# Side-chain substitutions in a minibinder against a DUF2508 family protein

The target was a DUF2508 family protein from Eubacteriales, or possibly one domain of it: MITPMNREQILCTNTQEDFFQAQQALSREQIAFRTEVRDNTQRMLQRQDVLGIRAQYQREYRIYVHRQDAELARHILQYGNNG

The starting design was a 94-residue minibinder: GIEYRVGPNSVEIDVDNVFIRPKELKNASVEAKADGVIVPVSASIEQFPKEPGSSYIPVHIRARADIAESAREVTFILRDADGIELQTYIIDLN

Predicted starting complex, target first:
């Protein structure tokens, strides 16, 4: 059971493809995980115009696992994405 | 993907490719908070056939939260039957 007290972040990316591929890899290896997606597009649009901020960097994807699984999970993501 | 639609008094999310274990999905619920306070939410969770060999079920979540126009942050939380947060979606506003 993953809780705020025992979780460890193993991924933080702005790329939806990385987020999707990581979830698939952890699922194939049967590692339990939790996800968090944060989108600040609306706030950014209100506070700045077109000052060089690209829309694809306005969303952040995070994956957490139990800290006991963190080393294995990171290993899976490092090698599982390629095959 | 993950899509959001923001109105003056509402936020909607539309999320597919969410991977949940069958036992976690049983009696799962969606909760919404605006600036840390629970707000009215309507939600649906649609299950799709799992891929052969996978222990996870792909789901599609649609939810709409009623919010004040001044809300600065809206959070949707997918919880299991024991109330454990499975996934969260945070939309920064104002």
């Amino acid at each position: 059971m993953i809780t705020p007290m025992n979780r460890e972040q193993i991924l933080c990316t702005n790329t939806q493809e990385d987020f999707f591929q990581a979830q698939q890899a952890l699922s194939r290896e049967q590692i339990a995980f939790r996800t968090e997606v944060r989108d600040n597009t609306q706030r950014m649009l209100q506070r700045q115009d077109v000052l060089g901020i690209r829309a694809q960097y306005q969303r952040e994807y995070r994956i957490y696992v139990h800290r006991q699984d963190a080393e294995l999970a990171r290993h899976i993501l490092q090698y599982g994405n390629n095959g | 993907g993950i899509e959001y639609r923001v109105g003056p008094n509402s936020v909607e999310i539309d999320v597919d490719n969410v991977f949940i274990r069958p036992k976690e999905l049983k009696n799962a619920s969606v909760e919404a908070k605006a600036d840390g306070v629970i707000v009215p939410v309507s939600a649906s969770i649609e299950q799709f056939p799992k891929e052969p060999g996978s222990s996870y079920i792909p789901v599609h979540i649609r939810a709409r939260a009623d919010i004040a126009e001044s809300a600065r942050e809206v959070t949707f939380i997918l919880r299991d039957a024991d109330g454990i947060e499975l996934q969260t979606y945070i939309i920064d506003l104002n």

The site centered on an exposed target strand. Binder residues 86 to 92 ran alongside it, making backbone hydrogen bonds to the target's Thr35, Val37 and Asp39, while the binder's Glu73 and Asp92 formed salt bridges with target Arg38. Nearby, a binder loop carrying Tyr56 rested against the target's Phe33 and helical Ser27.

All structures and binding changes here come from a model's assessment of each variant's interface, not from measurement. Each round began from the current lead, the best design up to that point.

## Round 1: Tyrosine 56 to histidine, isoleucine 84 to glutamate

Changing tyrosine 56 to histidine and isoleucine 84 to glutamate, both in loops, was predicted to boost binding. His56 still lay against the target's Ser27 and Phe33, trading a hydrogen bond to target Ile31 for one from its own backbone to Ser27. Its neighbors Gly53 and Ser54 also gained contacts, while Glu84 touched target Met1 as isoleucine had.

The smaller ring may have let the loop settle closer, though this round could not separate the two substitutions. Both were carried forward.

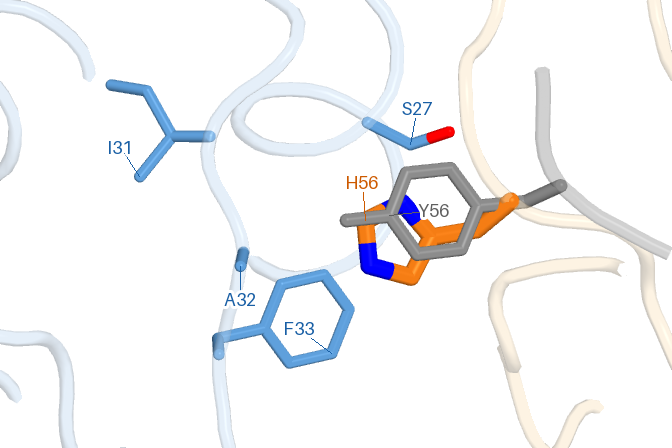
Tyrosine 56 to histidine, with the old side chain in gray, the new one in orange, and target Ser27, Ile31, Ala32 and Phe33 in blue. Only one of the repeated predictions is pictured each time, with dashes for its possible hydrogen bonds; only those that persist from model to model count as bonds in the text.

## Round 2: Glutamate 84 to aspartate

Shortening glutamate 84 to aspartate left predicted binding about the same. The shorter acid only grazed target Met1, suggesting that close packing there mattered little. The current lead stayed.

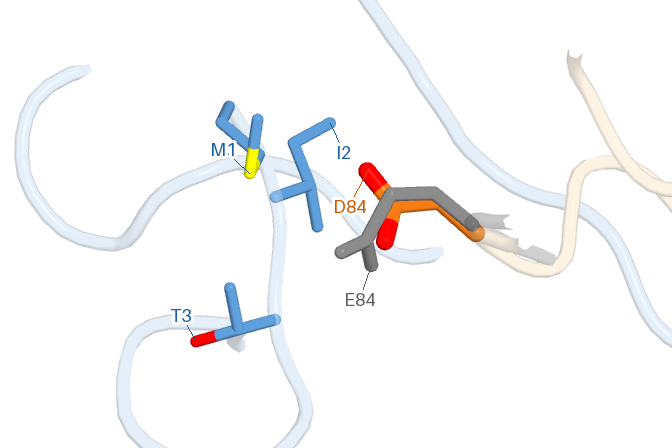
Glutamate 84 to aspartate, beside target Met1, Ile2 and Thr3.

## Round 3: Arginine 21 to phenylalanine

Switching arginine 21 to phenylalanine made no real difference to predicted binding and was not kept. This loop arginine had touched target Ala32 but also sat near the like charge of target Arg34. Phenylalanine found no stable partner, and the binder's Gln87 lost its hold on target Thr35. Any relief from repulsion may have been offset by the lost contacts.

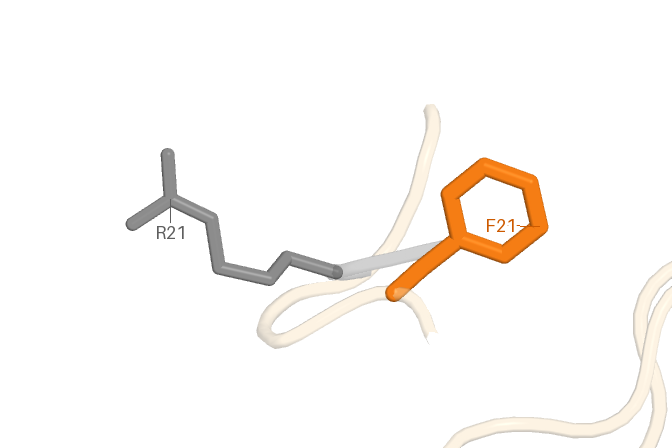
Arginine 21 to phenylalanine, with the old binder overlaid on the new pose and no target residue near enough to draw.

## Round 4: Isoleucine 90 to methionine

The substitution of isoleucine 90 to methionine was expected neither to help nor to hurt, and isoleucine stayed. On the binder's pairing strand, methionine gave up contact with target Glu36 but still lay against Arg38. The backbone hydrogen bonds to target Val37 and Asp39 survived, which may explain the tolerance.

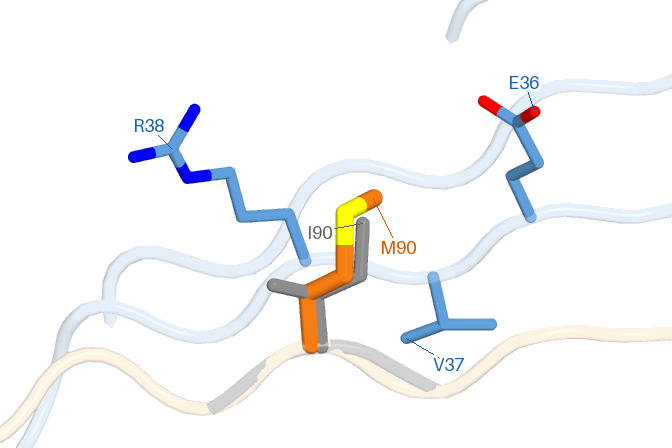
Isoleucine 90 to methionine, opposite target Glu36, Val37 and Arg38.

## Round 5: Aspartate 80 to isoleucine

Predicted binding held steady on changing aspartate 80 to isoleucine. The loop aspartate had no consistent partner, and isoleucine only brushed target Arg34. Contacts elsewhere came and went without apparent net benefit, so the current lead remained.

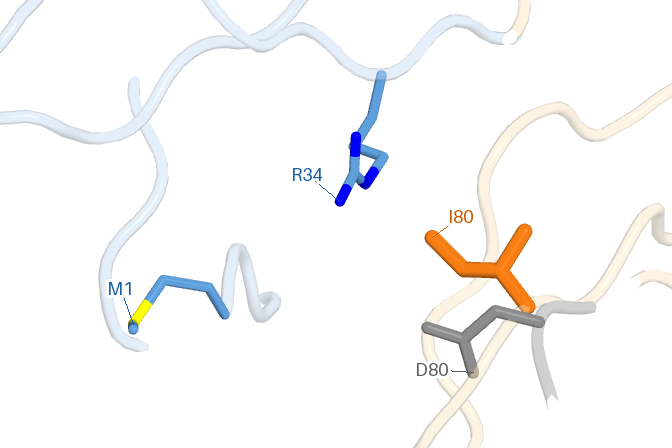
Aspartate 80 to isoleucine, with target Met1 and Arg34.

## Round 6: Tyrosine 4 to proline, histidine 56 to tyrosine

Together, tyrosine 4 to proline and histidine 56 to tyrosine were predicted to diminish binding, and neither was kept. Pro4, in the binder's first strand, still touched target Asp39, but binder Ile2 lost its backbone hydrogen bond to target Arg59. Tyr56 regained its bond to target Ile31, while the binder's Ser54 lost its packing against target Ser27 and Ser55 lost a backbone bond to that same residue.

Proline can disturb a strand, and the larger ring at 56 may have displaced its loop. Either could have contributed.

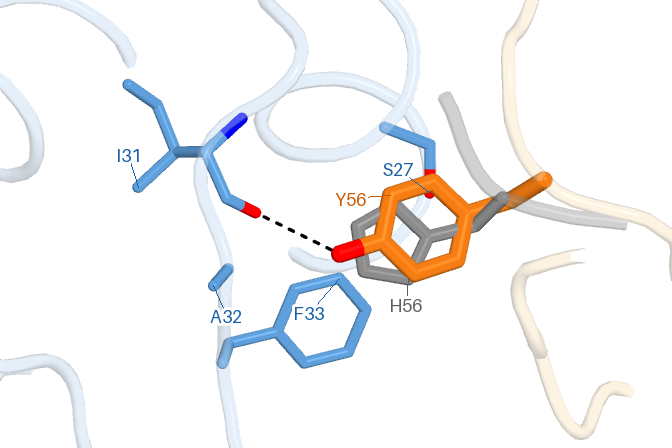
Histidine 56 to tyrosine, near target Ser27, Ile31, Ala32 and Phe33.

## Round 7: Histidine 56 to tryptophan

Predicted binding was far weaker after changing histidine 56 to tryptophan. The new ring still met the target's Ser27 and Phe33, but binder Phe19 came away from target Gln23 and Phe33, and binder Arg21 from target Ala32. The bulky indole probably wedged neighboring surfaces apart, consistent with histidine designs also outranking those with tyrosine. His56 stayed.

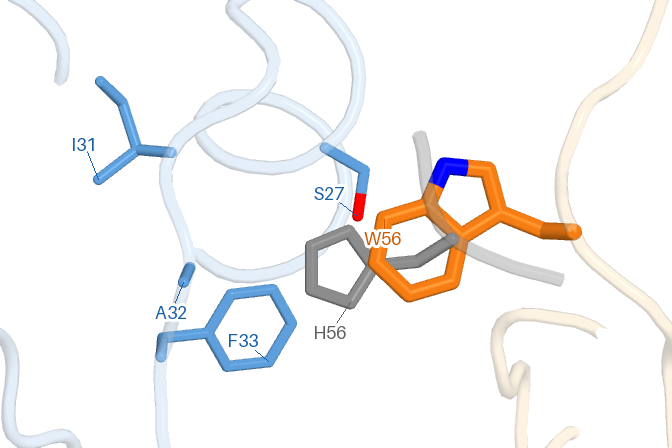
Histidine 56 to tryptophan, near target Ser27, Ile31, Ala32 and Phe33.

## Round 8: Glutamate 85 to tryptophan

Enlarging glutamate 85 to tryptophan had little effect on predicted binding and was not adopted. This loop position kept its backbone hydrogen bond to target Arg34, and the indole added packing against the target's Arg7, Arg34 and Tyr64. The contacts do not explain why this brought no gain.

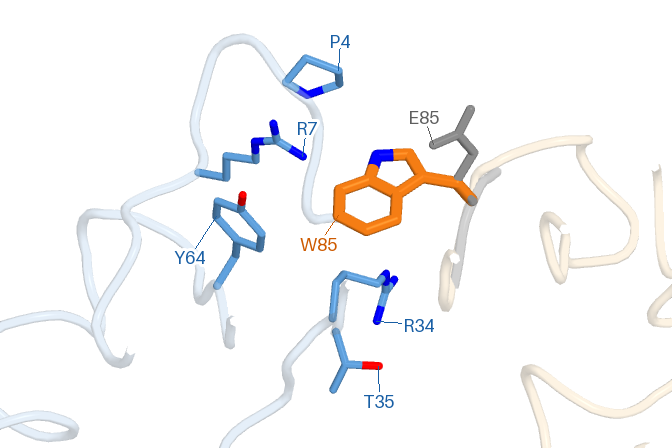
Glutamate 85 to tryptophan, among target Pro4, Arg7, Arg34, Thr35 and Tyr64.

## Round 9: Serine 55 to glutamine, glutamate 73 to tyrosine

Combining serine 55 to glutamine with glutamate 73 to tyrosine was expected to hurt binding severely. In the current lead, loop residue Ser55 hydrogen-bonded to target Ser27 through both backbone and side chain, and strand residue Glu73 paired with target Arg38.

The variant could not be placed reliably on the target, so its contacts are unknown. Glutamine may have been too long for serine's niche, and tyrosine cannot supply glutamate's charge, but their effects could not be separated. Both were dropped.

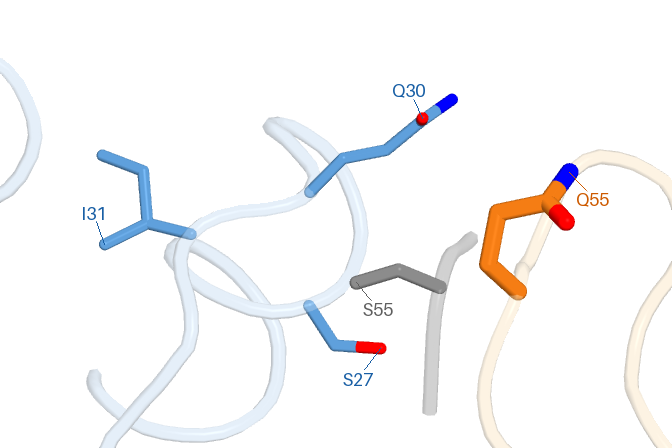
Serine 55 to glutamine, with target Ser27, Gln30 and Ile31.

## Round 10: Serine 54 to tyrosine

Changing serine 54 to tyrosine gave stronger predicted binding. Serine had touched only Ser27 on the target helix, whereas tyrosine spread across Gln24, Ser27 and Arg28. An aromatic ring can lie against the carbon stems of glutamine and arginine, and this broader packing plausibly supplied the gain. Tyr54 joined the current lead.

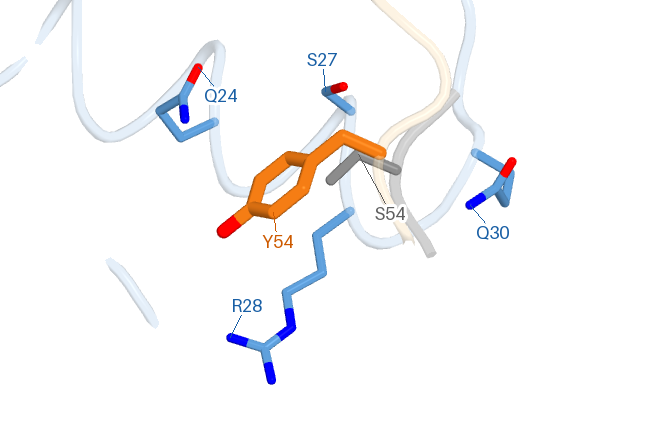
Serine 54 to tyrosine, beside target Gln24, Ser27, Arg28 and Gln30.

## Round 11: Glycine 1 to glutamine

At the binder's amino terminus, glycine 1 to glutamine was predicted to be neutral. Both residues merely skimmed target Gln16, so the added side chain apparently found little to do. Glycine was retained.

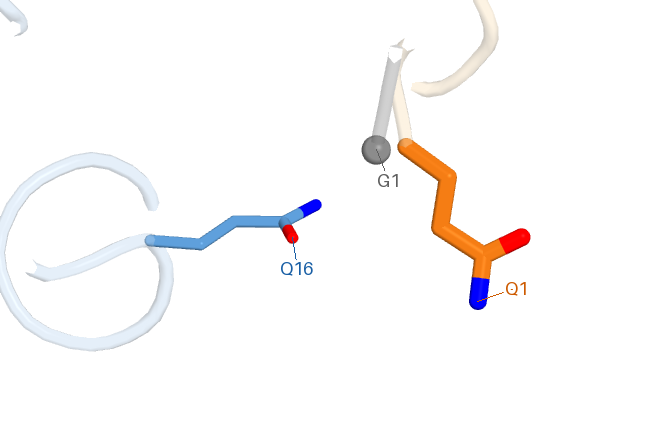
Glycine 1 to glutamine, near target Gln16.

## Round 12: Isoleucine 90 to aspartate, leucine 93 to tyrosine

Predicted binding weakened when isoleucine 90 to aspartate was paired with leucine 93 to tyrosine. Asp90 preserved the strand pairing and formed a salt bridge with target Arg38, but it lost contact with target Glu36, and binder Glu73 lost its own bridge to Arg38. Near the binder's end, Tyr93 leaned on target Arg43, giving up leucine's backbone bond to that residue and its packing against target Gln42.

The new acid may simply have displaced an existing charge partner, although the shift around position 93 could equally be responsible. Neither substitution was kept.

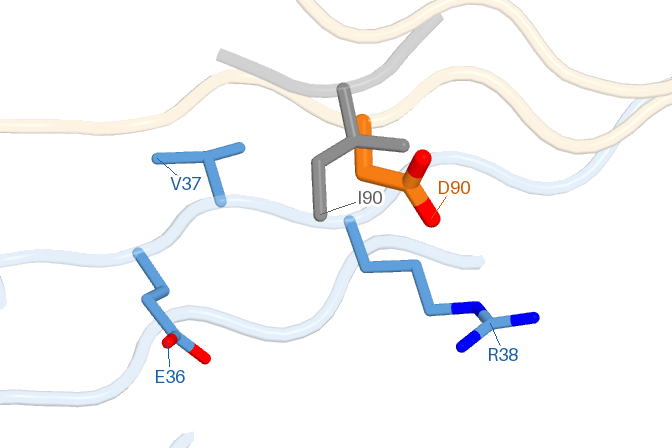
Isoleucine 90 to aspartate, opposite target Glu36, Val37 and Arg38.

## Round 13: Glutamine 87 to phenylalanine

On the pairing strand, glutamine 87 to phenylalanine was predicted to boost binding. Glutamine had touched and hydrogen-bonded to target Thr35, while phenylalanine covered both Thr35 and Val37. The binder's Ile2 also gained contact with the target's Phe19 and Tyr61.

Burying this largely nonpolar patch was probably worth more than a hydrogen bond that water could replace. The variant became the current lead.

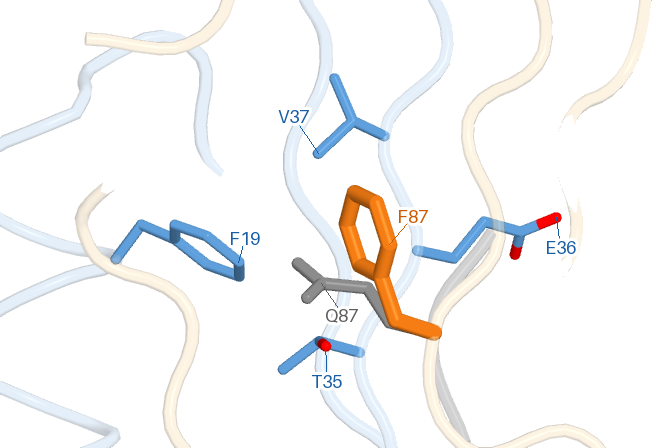
Glutamine 87 to phenylalanine, with target Phe19, Thr35, Glu36 and Val37.

## Round 14: Glutamate 84 to methionine

Changing glutamate 84 to methionine scarcely moved predicted binding, and glutamate stayed. Both side chains rested against target Met1, so charge seemed unimportant here. That hints, without proving it, that His56 mattered more in round 1.

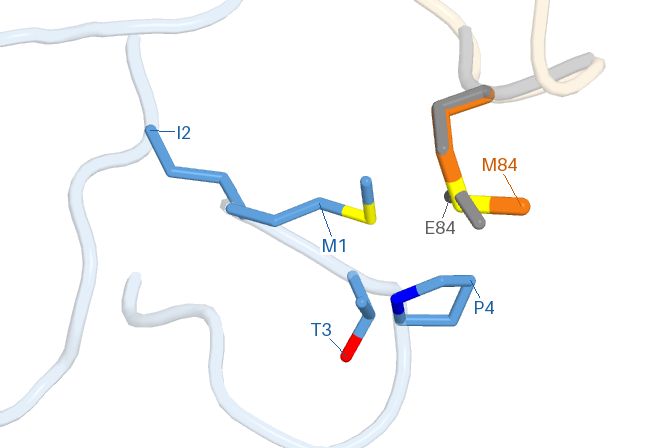
Glutamate 84 to methionine, beside target Met1, Ile2, Thr3 and Pro4.

## Round 15: Tyrosine 89 to phenylalanine

Trimming tyrosine 89 to phenylalanine left predicted binding essentially unchanged. This strand residue still covered target Val37 but lost its packing and hydrogen bond with target Asp39. The binder's Tyr4 picked up a hydrogen bond to Asp39, possibly compensating. The current lead kept Tyr89.

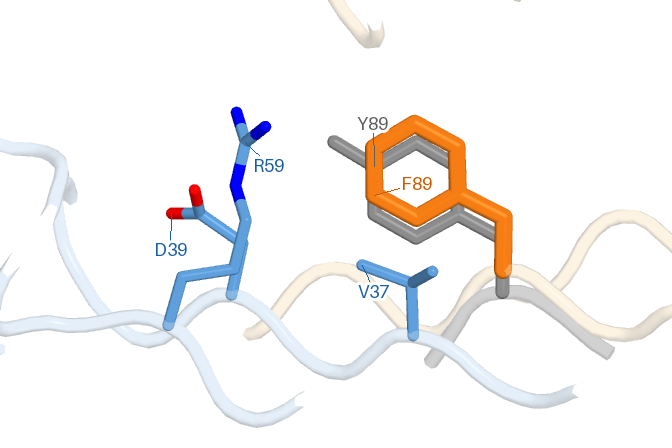
Tyrosine 89 to phenylalanine, near target Val37, Asp39 and Arg59.

## Round 16: Tyrosine 4 to proline, valine 18 to isoleucine

A variant carrying tyrosine 4 to proline and valine 18 to isoleucine roughly matched the current lead in predicted binding and did not replace it. Pro4 kept only the contact with target Asp39, losing Thr41 and Gln42, and binder Ile2 lost its nonpolar packing. On another strand, Ile18 settled against target Phe19, which valine had hardly reached.

Gains may have balanced losses. Proline's tolerance here also points tentatively toward Tyr56 as the liability in round 6, though the backgrounds differed.

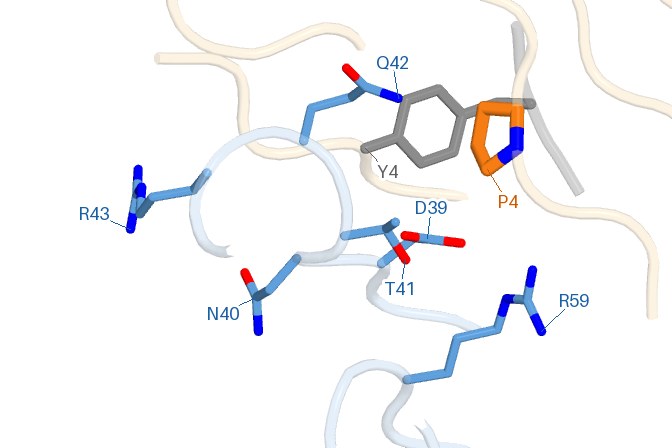
Tyrosine 4 to proline, with target Asp39 through Arg43 and Arg59.

## Round 17: Asparagine 17 to isoleucine

No clear change in binding was predicted for asparagine 17 to isoleucine. The loop residue kept its backbone hydrogen bond to target Gln23 and shifted its packing from target Phe20 to Gln16, Phe19 and Tyr61. Meanwhile, binder Ile2 lost contact with target Phe19 and Val37, so the two isoleucines may have competed for one patch. Asn17 stayed.

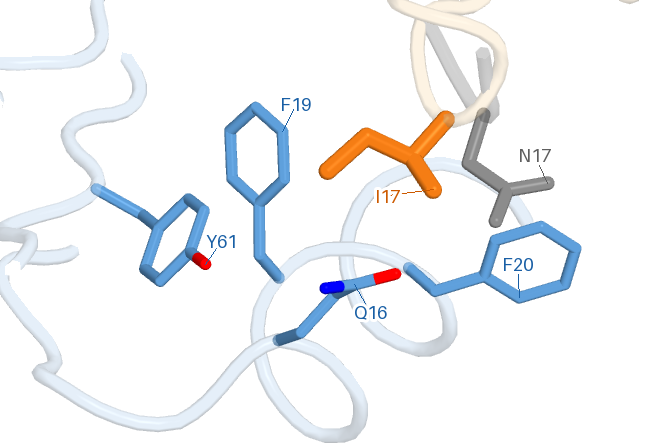
Asparagine 17 to isoleucine, among target Gln16, Phe19, Phe20 and Tyr61.

## Round 18: Glutamate 84 to aspartate

Glutamate 84 to aspartate, now alongside Tyr54 and Phe87, was again predicted to be neutral and was not kept. This time aspartate remained against target Met1. The similar outcome with or without that packing suggests a permissive position.

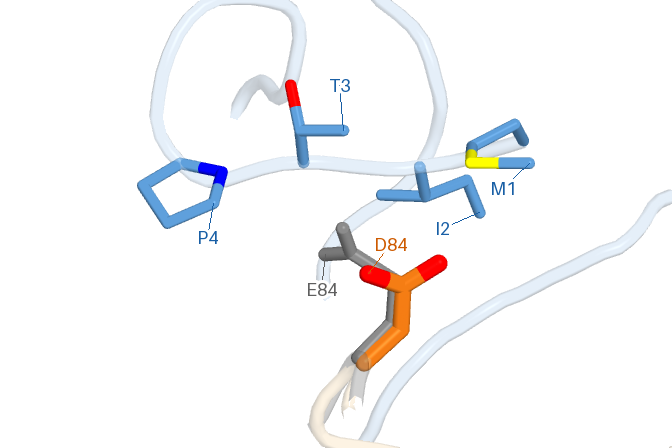
Glutamate 84 to aspartate, beside target Met1, Ile2, Thr3 and Pro4.

## The best design

The best design came from round 13 and carried serine 54 to tyrosine, tyrosine 56 to histidine, isoleucine 84 to glutamate and glutamine 87 to phenylalanine. Its predicted binding was far stronger than the starting design's, and its interface was modelled with confidence.

Its sequence was: GIEYRVGPNSVEIDVDNVFIRPKELKNASVEAKADGVIVPVSASIEQFPKEPGYSHIPVHIRARADIAESAREVTFILRDADGEELFTYIIDLN

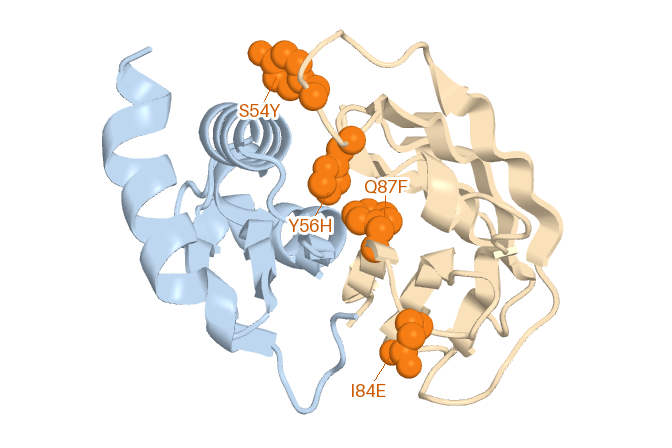
The whole final complex, with the target in pale blue, the binder in pale orange, and side chains that differ from the start as orange spheres.

## What this target wants from a binder

The predictions favor a binder whose residues 86 to 92 pair with the target's exposed strand and present nonpolar side chains to it. Phenylalanine suited position 87, over target Thr35 and Val37, while 89 accepted tyrosine or phenylalanine and 90 accepted isoleucine or methionine. The best design also kept Glu73 and Asp92 paired with target Arg38.

Against the target helix, the predictions favor a loop with an aromatic ring at 54 and a compact histidine at 56, with the small, hydrogen-bonding Ser55 retained between them. Tryptophan at 56 is the clearest thing to avoid. Tyrosine at 56, glutamine at 55, tyrosine at 73 or 93, and aspartate at 90 also warrant caution, though each was judged only alongside another substitution. Proline at 4 gave mixed results.

Binder positions 1, 17, 21, 80, 84 and 85 tolerated the substitutions tried without a predicted gain. Added bulk was expected to help in two specific places: along the helix face around target Ser27, and over the nonpolar patch at target Val37.